Interviewer: The target is the CI repressor from Acetobacter: MSIRSIIKRAGGPSKVARLLGIHHSAVIRWDNIPYERVIPLEEATGIPREELRPDLFKRTPKREARA

The starting binder is an antibody Fv: VH: EVQLVESGGGLVQPGGSLRLSCAASGFTLNDYAMNWVRQAPGKGLEWVGEIIQDDDPPTTHYAESVKGRFTISRDDSKNSLYLQMNSLKTEDTAVYYCARIYPFRSPGGGGKLYQGPWGQGTTVTVSS VL: DIVMTQTPLSLSVTPGQPASISCKSSQSVVFYDGNTFLNWVLQKPGQSPQRLIYEVSKRASGVPDRFSGSGSGTDFTLKISRVEAEDVGVYYCMQTLDNPTFGQGTKLEIK

Computed backbone of the complex, before any changes:
Amino acid sequence: MSIRSIIKRAGGPSKVARLLGIHHSAVIRWDNIPYERVIPLEEATGIPREELRPDLFKRTPKREARA
Amino acid sequence: EVQLVESGGGLVQPGGSLRLSCAASGFTLNDYAMNWVRQAPGKGLEWVGEIIQDDDPPTTHYAESVKGRFTISRDDSKNSLYLQMNSLKTEDTAVYYCARIYPFRSPGGGGKLYQGPWGQGTTVTVSS
Amino acid sequence: DIVMTQTPLSLSVTPGQPASISCKSSQSVVFYDGNTFLNWVLQKPGQSPQRLIYEVSKRASGVPDRFSGSGSGTDFTLKISRVEAEDVGVYYCMQTLDNPTFGQGTKLEIK
Repeated sequence: MSIRSIIKRAGGPSKVARLLGIHHSAVIRWDNIPYERVIPLEEATGIPREELRPDLFKRTPKREARA
Repeated sequence: EVQLVESGGGLVQPGGSLRLSCAASGFTLNDYAMNWVRQAPGKGLEWVGEIIQDDDPPTTHYAESVKGRFTISRDDSKNSLYLQMNSLKTEDTAVYYCARIYPFRSPGGGGKLYQGPWGQGTTVTVSS
Repeated sequence: DIVMTQTPLSLSVTPGQPASISCKSSQSVVFYDGNTFLNWVLQKPGQSPQRLIYEVSKRASGVPDRFSGSGSGTDFTLKISRVEAEDVGVYYCMQTLDNPTFGQGTKLEIK
């Protein structure tokens, strides 16, 4: 999923900027969501970190192995 | 060919209204942040405002000097940008440009940053 | 708003000689990823503005290599190694980190 598609899904560059307390000009030039922004954006939008930055986070299998 | 063409400038009295148009060709306006910039006679460039791509509804921002009087809009079916100017003042006299002034990444452009173009400008004169 | 201050505001240069224009921002225009949102725009006589330099030092397409940009943080410089007649016009620095703002412009003339 491209960064433009992810930002659009999160509500657009302006909403993402408000959620993160930064200027929209920074958001519209991202080539990836900055590392320090991933968790705050996940918390604000519900978009999983693994979708925001799949290169930094791997999906945990839904079914857990028994301990 | 990527091009921006402004139109709709003219002479208007203080307190009047005017609507500027900016027609884009060679690219889709809603893919990019679009800006209005003005230049008073013999003066430098002044940012007027912007409309941000991909926001729904569209998001606009304005310089403090025009806030509450000017409105930016976009018509995607005509690939055109507009500046509605109300309560005009003599200090609004300027050449008005539409432009892509933020660096942007083109689809399929390999992550390179681009910017521009600027239009040719349209002149607004606010005078008694 | 980030205030951009250019010096000098006017410059008269003998053809073939170098020119240098300073731009200072009231606060850093460096983004957290290291990118610097500092640009130079040229407005030739009777024309609309055109891009010249982006990201401090990168020449726009068609810009001769006698133009170079440098700087960091809040202090930036545009240099023309050998001024030619077609270089006359007004040079603006512009930041795009926040709401865009322009320097006052530097008018370059040939003497």

Which site are we looking at?

Designer: A largely helical surface, including target R4 and K8, P13 and S14, and the stretch from H23 to R37. All structures and outcomes here are computed predictions, with no experimental check. Binder residues carry H: for the heavy chain or L: for the light, and unprefixed residues are the target's. Numbering is sequential along each chain.

Interviewer: The first candidate is L:F37L, in CDR-L1. What happens?

Designer: Predicted binding is essentially unchanged. Neither the ring nor the smaller leucine gives a reliable placement on the target, so the start remains the baseline.

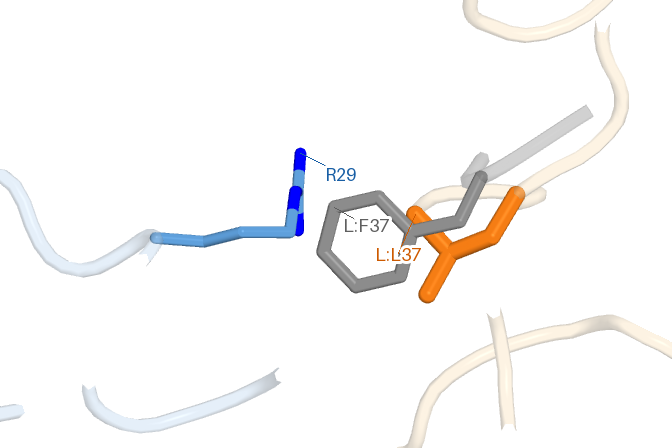
L:F37L beside target R29, with the old side chain gray, the new one orange and target residues blue. Throughout, dashed lines are the polar contacts of just the one model drawn; some don't hold up in repeat predictions, and the text doesn't count them.

Interviewer: And H:R105G + L:F37E?

Designer: It ranks higher and becomes the baseline. The binder now has a defined position, with L:E37 forming a salt bridge to R29 and H:G105, in CDR-H3, grazing I28. Removing a positive charge and adding a negative one plausibly suits this arginine-rich site, though the pair alone cannot apportion credit.

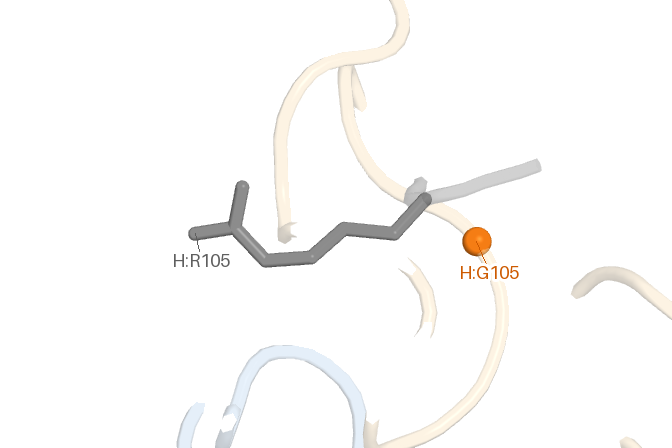
H:R105G, with the earlier binder superimposed on the candidate's pose.

Interviewer: What about H:G111A + L:L97I + L:N99Y?

Designer: The predicted effect is negative. In the baseline, CDR-L3 hydrogen-bonds to S25 through the L:L97 backbone and to H23 through L:N99, while H:G111 brushes D31. The candidate has no dependable placement. A bulky tyrosine may fit poorly beside H23, but any of the changes could be responsible.

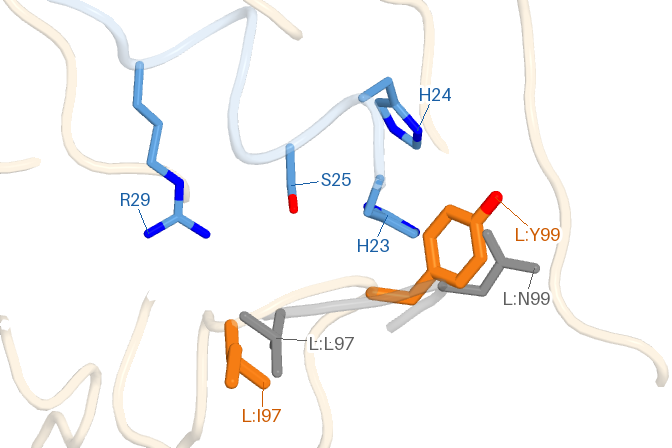
L:N99Y + L:L97I with target H23, H24, S25 and R29.

Interviewer: How does H:D55Q + H:Y102L fare?

Designer: It ranks far lower. H:D55 in CDR-H2 normally hydrogen-bonds to both the backbone and side chain of S14, and the H:Y102 ring in CDR-H3 rests against S25 and I28. With both replaced, the docking becomes uncertain. A longer, neutral glutamine and a smaller leucine probably reproduce those contacts poorly.

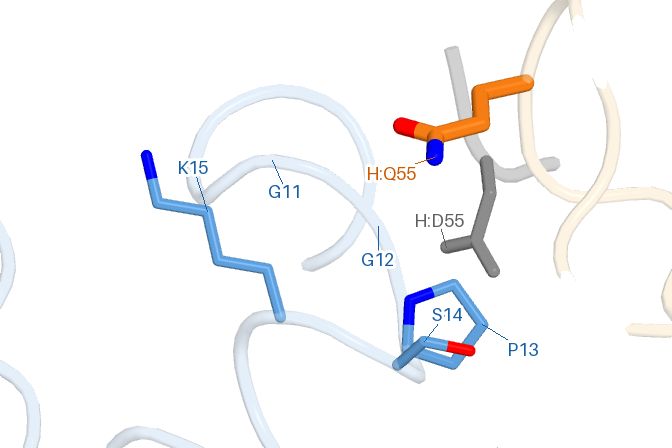
H:D55Q with target G11, G12, P13, S14 and K15.

Interviewer: What does L:E37F do alone?

Designer: Predicted binding is reduced. Phenylalanine lies against R29 but cannot form the salt bridge, and L:F31 loses its R29 contact, although H:T59 gains a hydrogen bond to S14. Glutamate is preferable in this setting and stays. The candidate still docks, suggesting that H:R105G is enough to settle the placement.

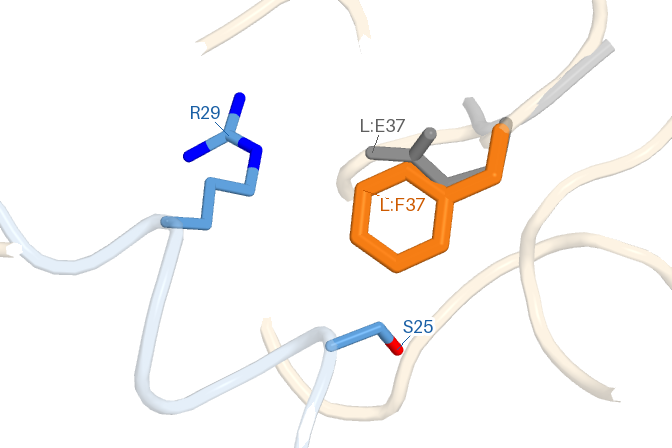
L:E37F with target S25 and R29.

Interviewer: And H:D31Q + H:G110P?

Designer: The modelled interface deteriorates. The baseline has a salt bridge from H:D31 in CDR-H1 to R4, and a hydrogen bond from the H:G110 backbone to target D31. Glutamine removes the charge and proline restricts the backbone. Either might explain why the binder no longer settles into place.

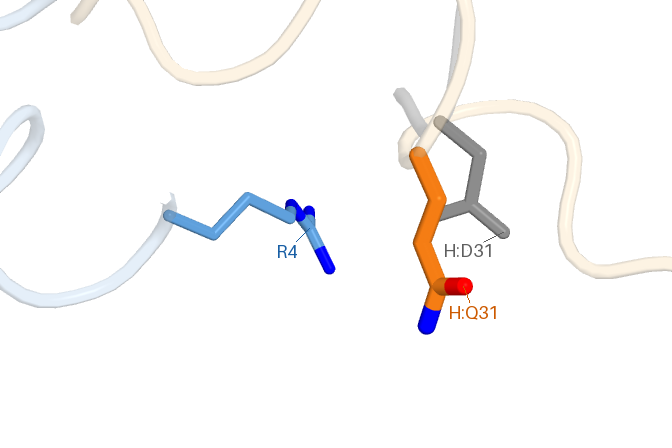
H:D31Q with target R4.

Interviewer: What comes of H:Q53F + L:D98N?

Designer: It ranks about level, so the baseline stays. The new CDR-H2 ring keeps the I28 contact and adds P13, while L:N98 still touches H23 but loses the hydrogen bond. Elsewhere, H:T59 bonds to S14 and H:D54 stops packing against R4. Gains and losses may cancel.

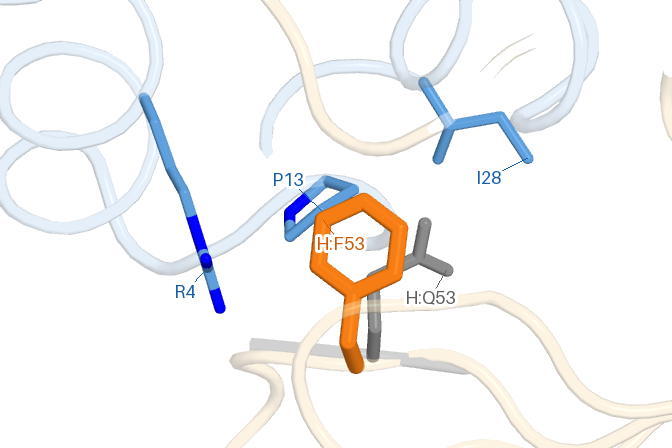
H:Q53F with target R4, P13 and I28.

Interviewer: How about H:D55S + H:G105L?

Designer: This candidate ranks lower, and its position on the target is unresolved. Serine may be too short to replace the aspartate's bonds to S14, and leucine adds bulk where glycine only skims I28. The two effects cannot be separated.

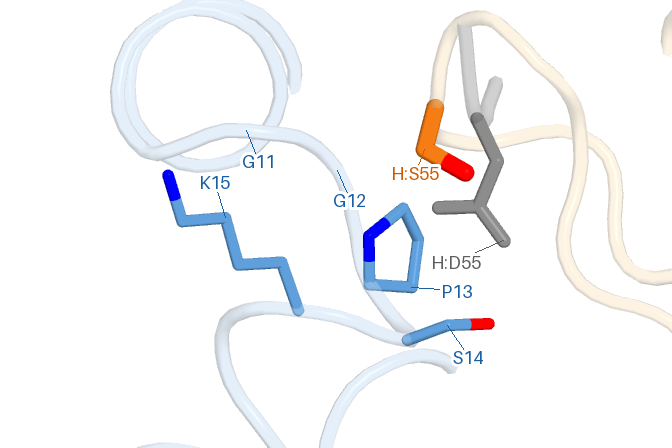
H:D55S, overlaid on the earlier pose, with target G11, G12, P13, S14 and K15.

Interviewer: And H:S106G, in CDR-H3?

Designer: Predicted binding is improved, giving a new baseline. Serine simply rests against R4, whereas the backbones of H:G106 and H:P107 now both hydrogen-bond to it. H:D31 also packs against R4 and H:T59 bonds to S14, while some loop contacts with S25, I28 and W30 disappear. Glycine's flexibility probably lets the loop turn its carbonyls toward the arginine.

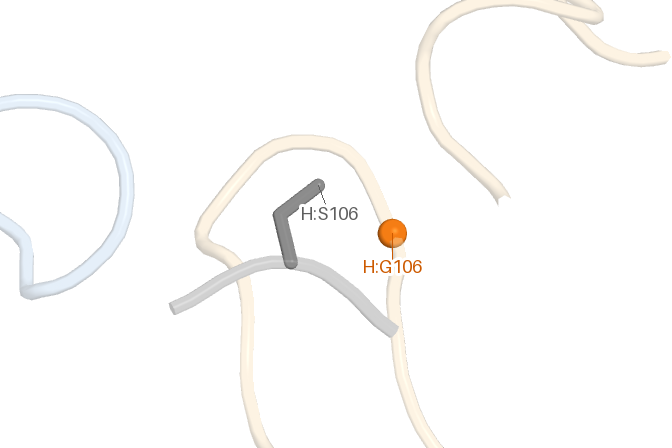
H:S106G, with the earlier binder superimposed on the candidate's pose.

Interviewer: What happens with H:N30S + L:F31D + L:E37F?

Designer: The modelled interface improves, and all three changes carry forward. L:F37 trades the salt bridge for packing across S25, A26 and R29. L:D31 only grazes A26, where the old ring covered A26 and R29, and H:S30 gives up a backbone bond to R4. Meanwhile, L:D33 gains contacts with W30 and P34, H:G111 bonds to the R29 backbone, and H:K112 no longer holds its positive charge near R29.

Since L:E37F alone ranks lower in an earlier baseline, context evidently matters. Perhaps removing the neighboring ring makes room for L:F37 while the aspartate preserves the loop's negative charge.

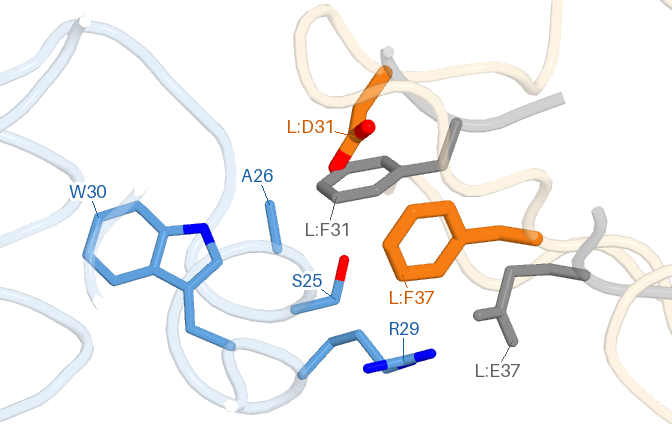
L:E37F + L:F31D with target S25, A26, R29 and W30.

Interviewer: And L:T96Y, in CDR-L3?

Designer: The predicted effect is about neutral, and threonine stays. Both residues hydrogen-bond to S25 through the backbone, which likely explains why the side chain matters little.

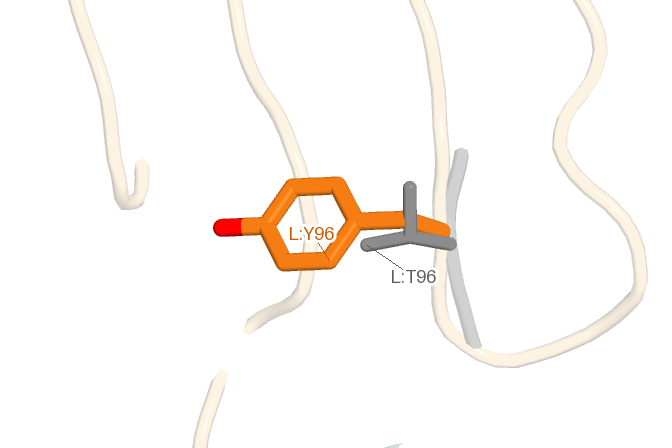
Close-up of L:T96Y.

Interviewer: What does H:P107G do?

Designer: Predicted binding is sharply reduced. The backbone bond to R4 gives way to glancing contacts with I3, R4, I28 and W30, and H:G111 loses its bond to R29. Proline's ring probably holds CDR-H3 in a shape that glycine cannot maintain.

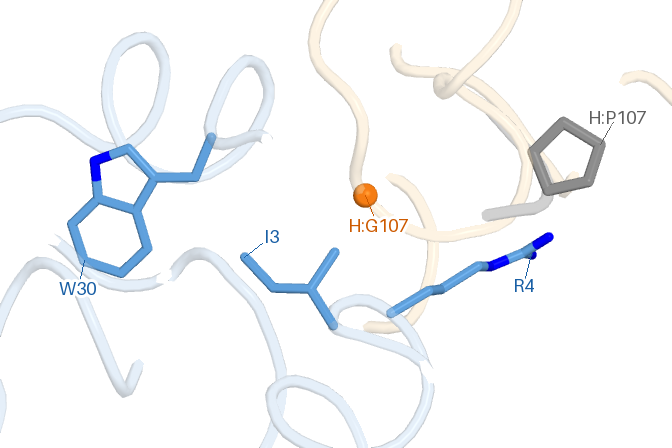
H:P107G with target I3, R4 and W30, the earlier binder overlaid on the candidate's pose.

Interviewer: How does H:D54N + H:T59V + L:E55D compare?

Designer: It ranks much lower. Neutralizing H:D54 in CDR-H2 removes its salt bridge to R4 and its packing against K8. The H:D31 salt bridge and H:P107 bond to R4 also go, as does the H:G111 bond to R29. H:V59 still touches S14, and L:D55 in CDR-L2 still pairs with R29, so the lost charge is the likeliest cause, though it is not isolated.

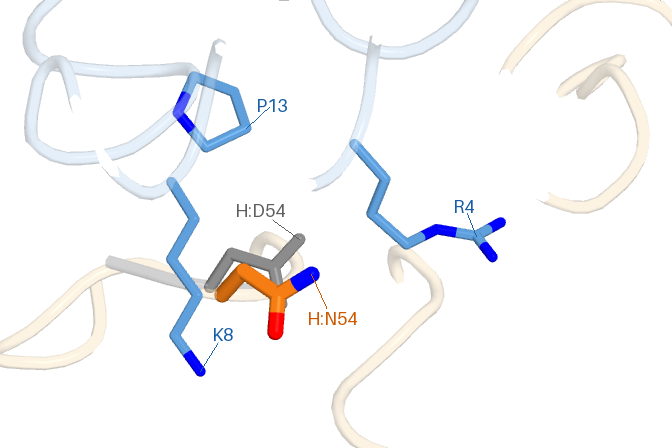
H:D54N with target R4, K8 and P13.

Interviewer: And H:A33G, in CDR-H1?

Designer: The predicted effect is strongly negative. Alanine only brushes I28 and glycine makes no lasting contact, so direct contacts hardly explain the size. Despite new interactions with K8 and R29 elsewhere, H:F104 and L:N35 stop packing against R29, and H:P107 loses its R4 bond. The methyl group may support the surrounding loops.

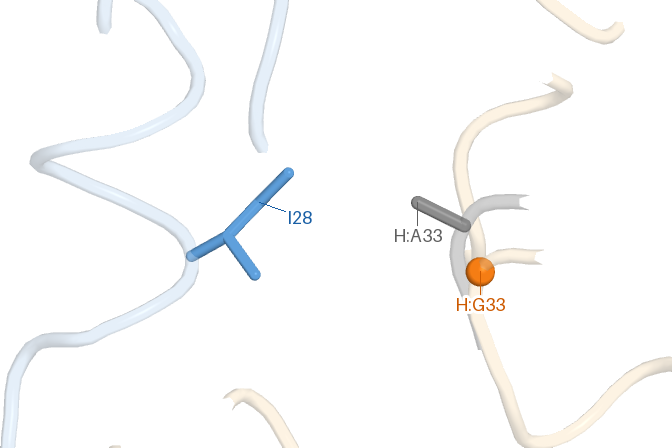
H:A33G with target I28.

Interviewer: What about H:Q53I + H:P107Y + L:D98H?

Designer: The modelled interface deteriorates markedly. Tyrosine lies against I3, R4, I7 and I28 and bonds to the I28 backbone, but proline's bond to R4 is gone, along with those from H:G111 to R29 and L:D33 to W30. H:I53 merely skims P13, and L:H98 loosens the contact with H23. The added packing apparently cannot make up for these losses.

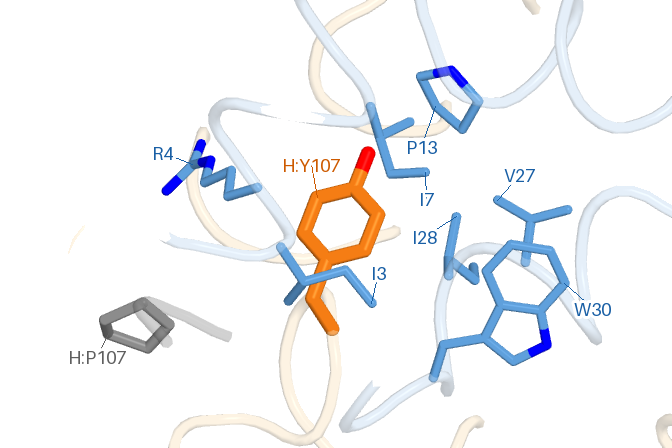
H:P107Y with target I3, R4, I7, P13, V27, I28 and W30, the earlier binder overlaid on the candidate's pose.

Interviewer: And H:F104I + H:G106Q + L:E55P?

Designer: Predicted binding is greatly reduced. Isoleucine barely reaches I28 and R29, which the ring covers along with S25. H:Q106 loses the backbone bond to R4, and L:P55 loses the salt bridge to R29. Hydrogen bonds from H:P107, H:G111 and L:D33 vanish too. Contacts with both arginines suffer, and no single change can be blamed.

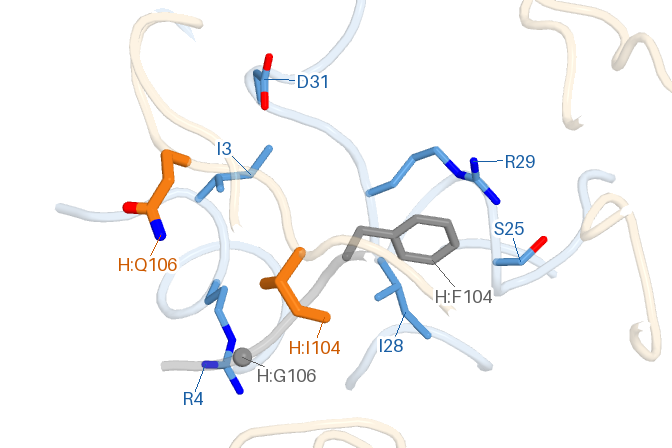
H:F104I + H:G106Q with target I3, R4, S25, I28, R29 and D31.

Interviewer: Which design ranks highest overall?

Designer: The one carrying H:N30S + H:R105G + H:S106G + L:F31D, with L:F37 as in the start. It ranks far higher than the start, and its predicted interface is moderately confident. Its sequence is: VH: EVQLVESGGGLVQPGGSLRLSCAASGFTLSDYAMNWVRQAPGKGLEWVGEIIQDDDPPTTHYAESVKGRFTISRDDSKNSLYLQMNSLKTEDTAVYYCARIYPFGGPGGGGKLYQGPWGQGTTVTVSS VL: DIVMTQTPLSLSVTPGQPASISCKSSQSVVDYDGNTFLNWVLQKPGQSPQRLIYEVSKRASGVPDRFSGSGSGTDFTLKISRVEAEDVGVYYCMQTLDNPTFGQGTKLEIK

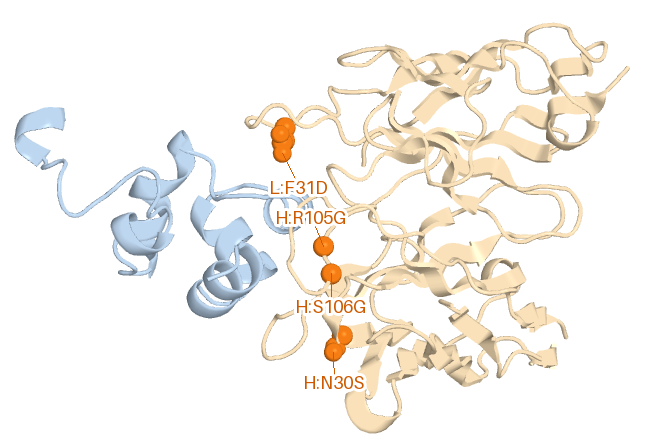
The whole final complex, with the target pale blue, the binder pale orange and side chains that differ from the start as orange spheres.

Interviewer: So what does this target want from a binder?

Designer: The predictions favor acidic side chains and backbone hydrogen bonds around its arginines. R4 takes H:D31, H:D54 and the backbones of H:G106 and H:P107. R29 takes L:E55 and the H:G111 backbone, and R37 pairs with L:D33. Aromatic rings at H:Y102, H:F104 and, in the final setting, L:F37 cover the patch from S25 to R29. The short carboxylate of H:D55 suits S14, and the CDR-L3 backbone meets H23 and S25.

They also favor a particular CDR-H3 pattern, with flexible H:G105 and H:G106 followed by rigid H:P107. They weigh against replacing that proline or trimming H:A33 to glycine and, less directly, against neutralizing the heavy chain's contacting aspartates or adding bulk at the cost of backbone hydrogen bonds.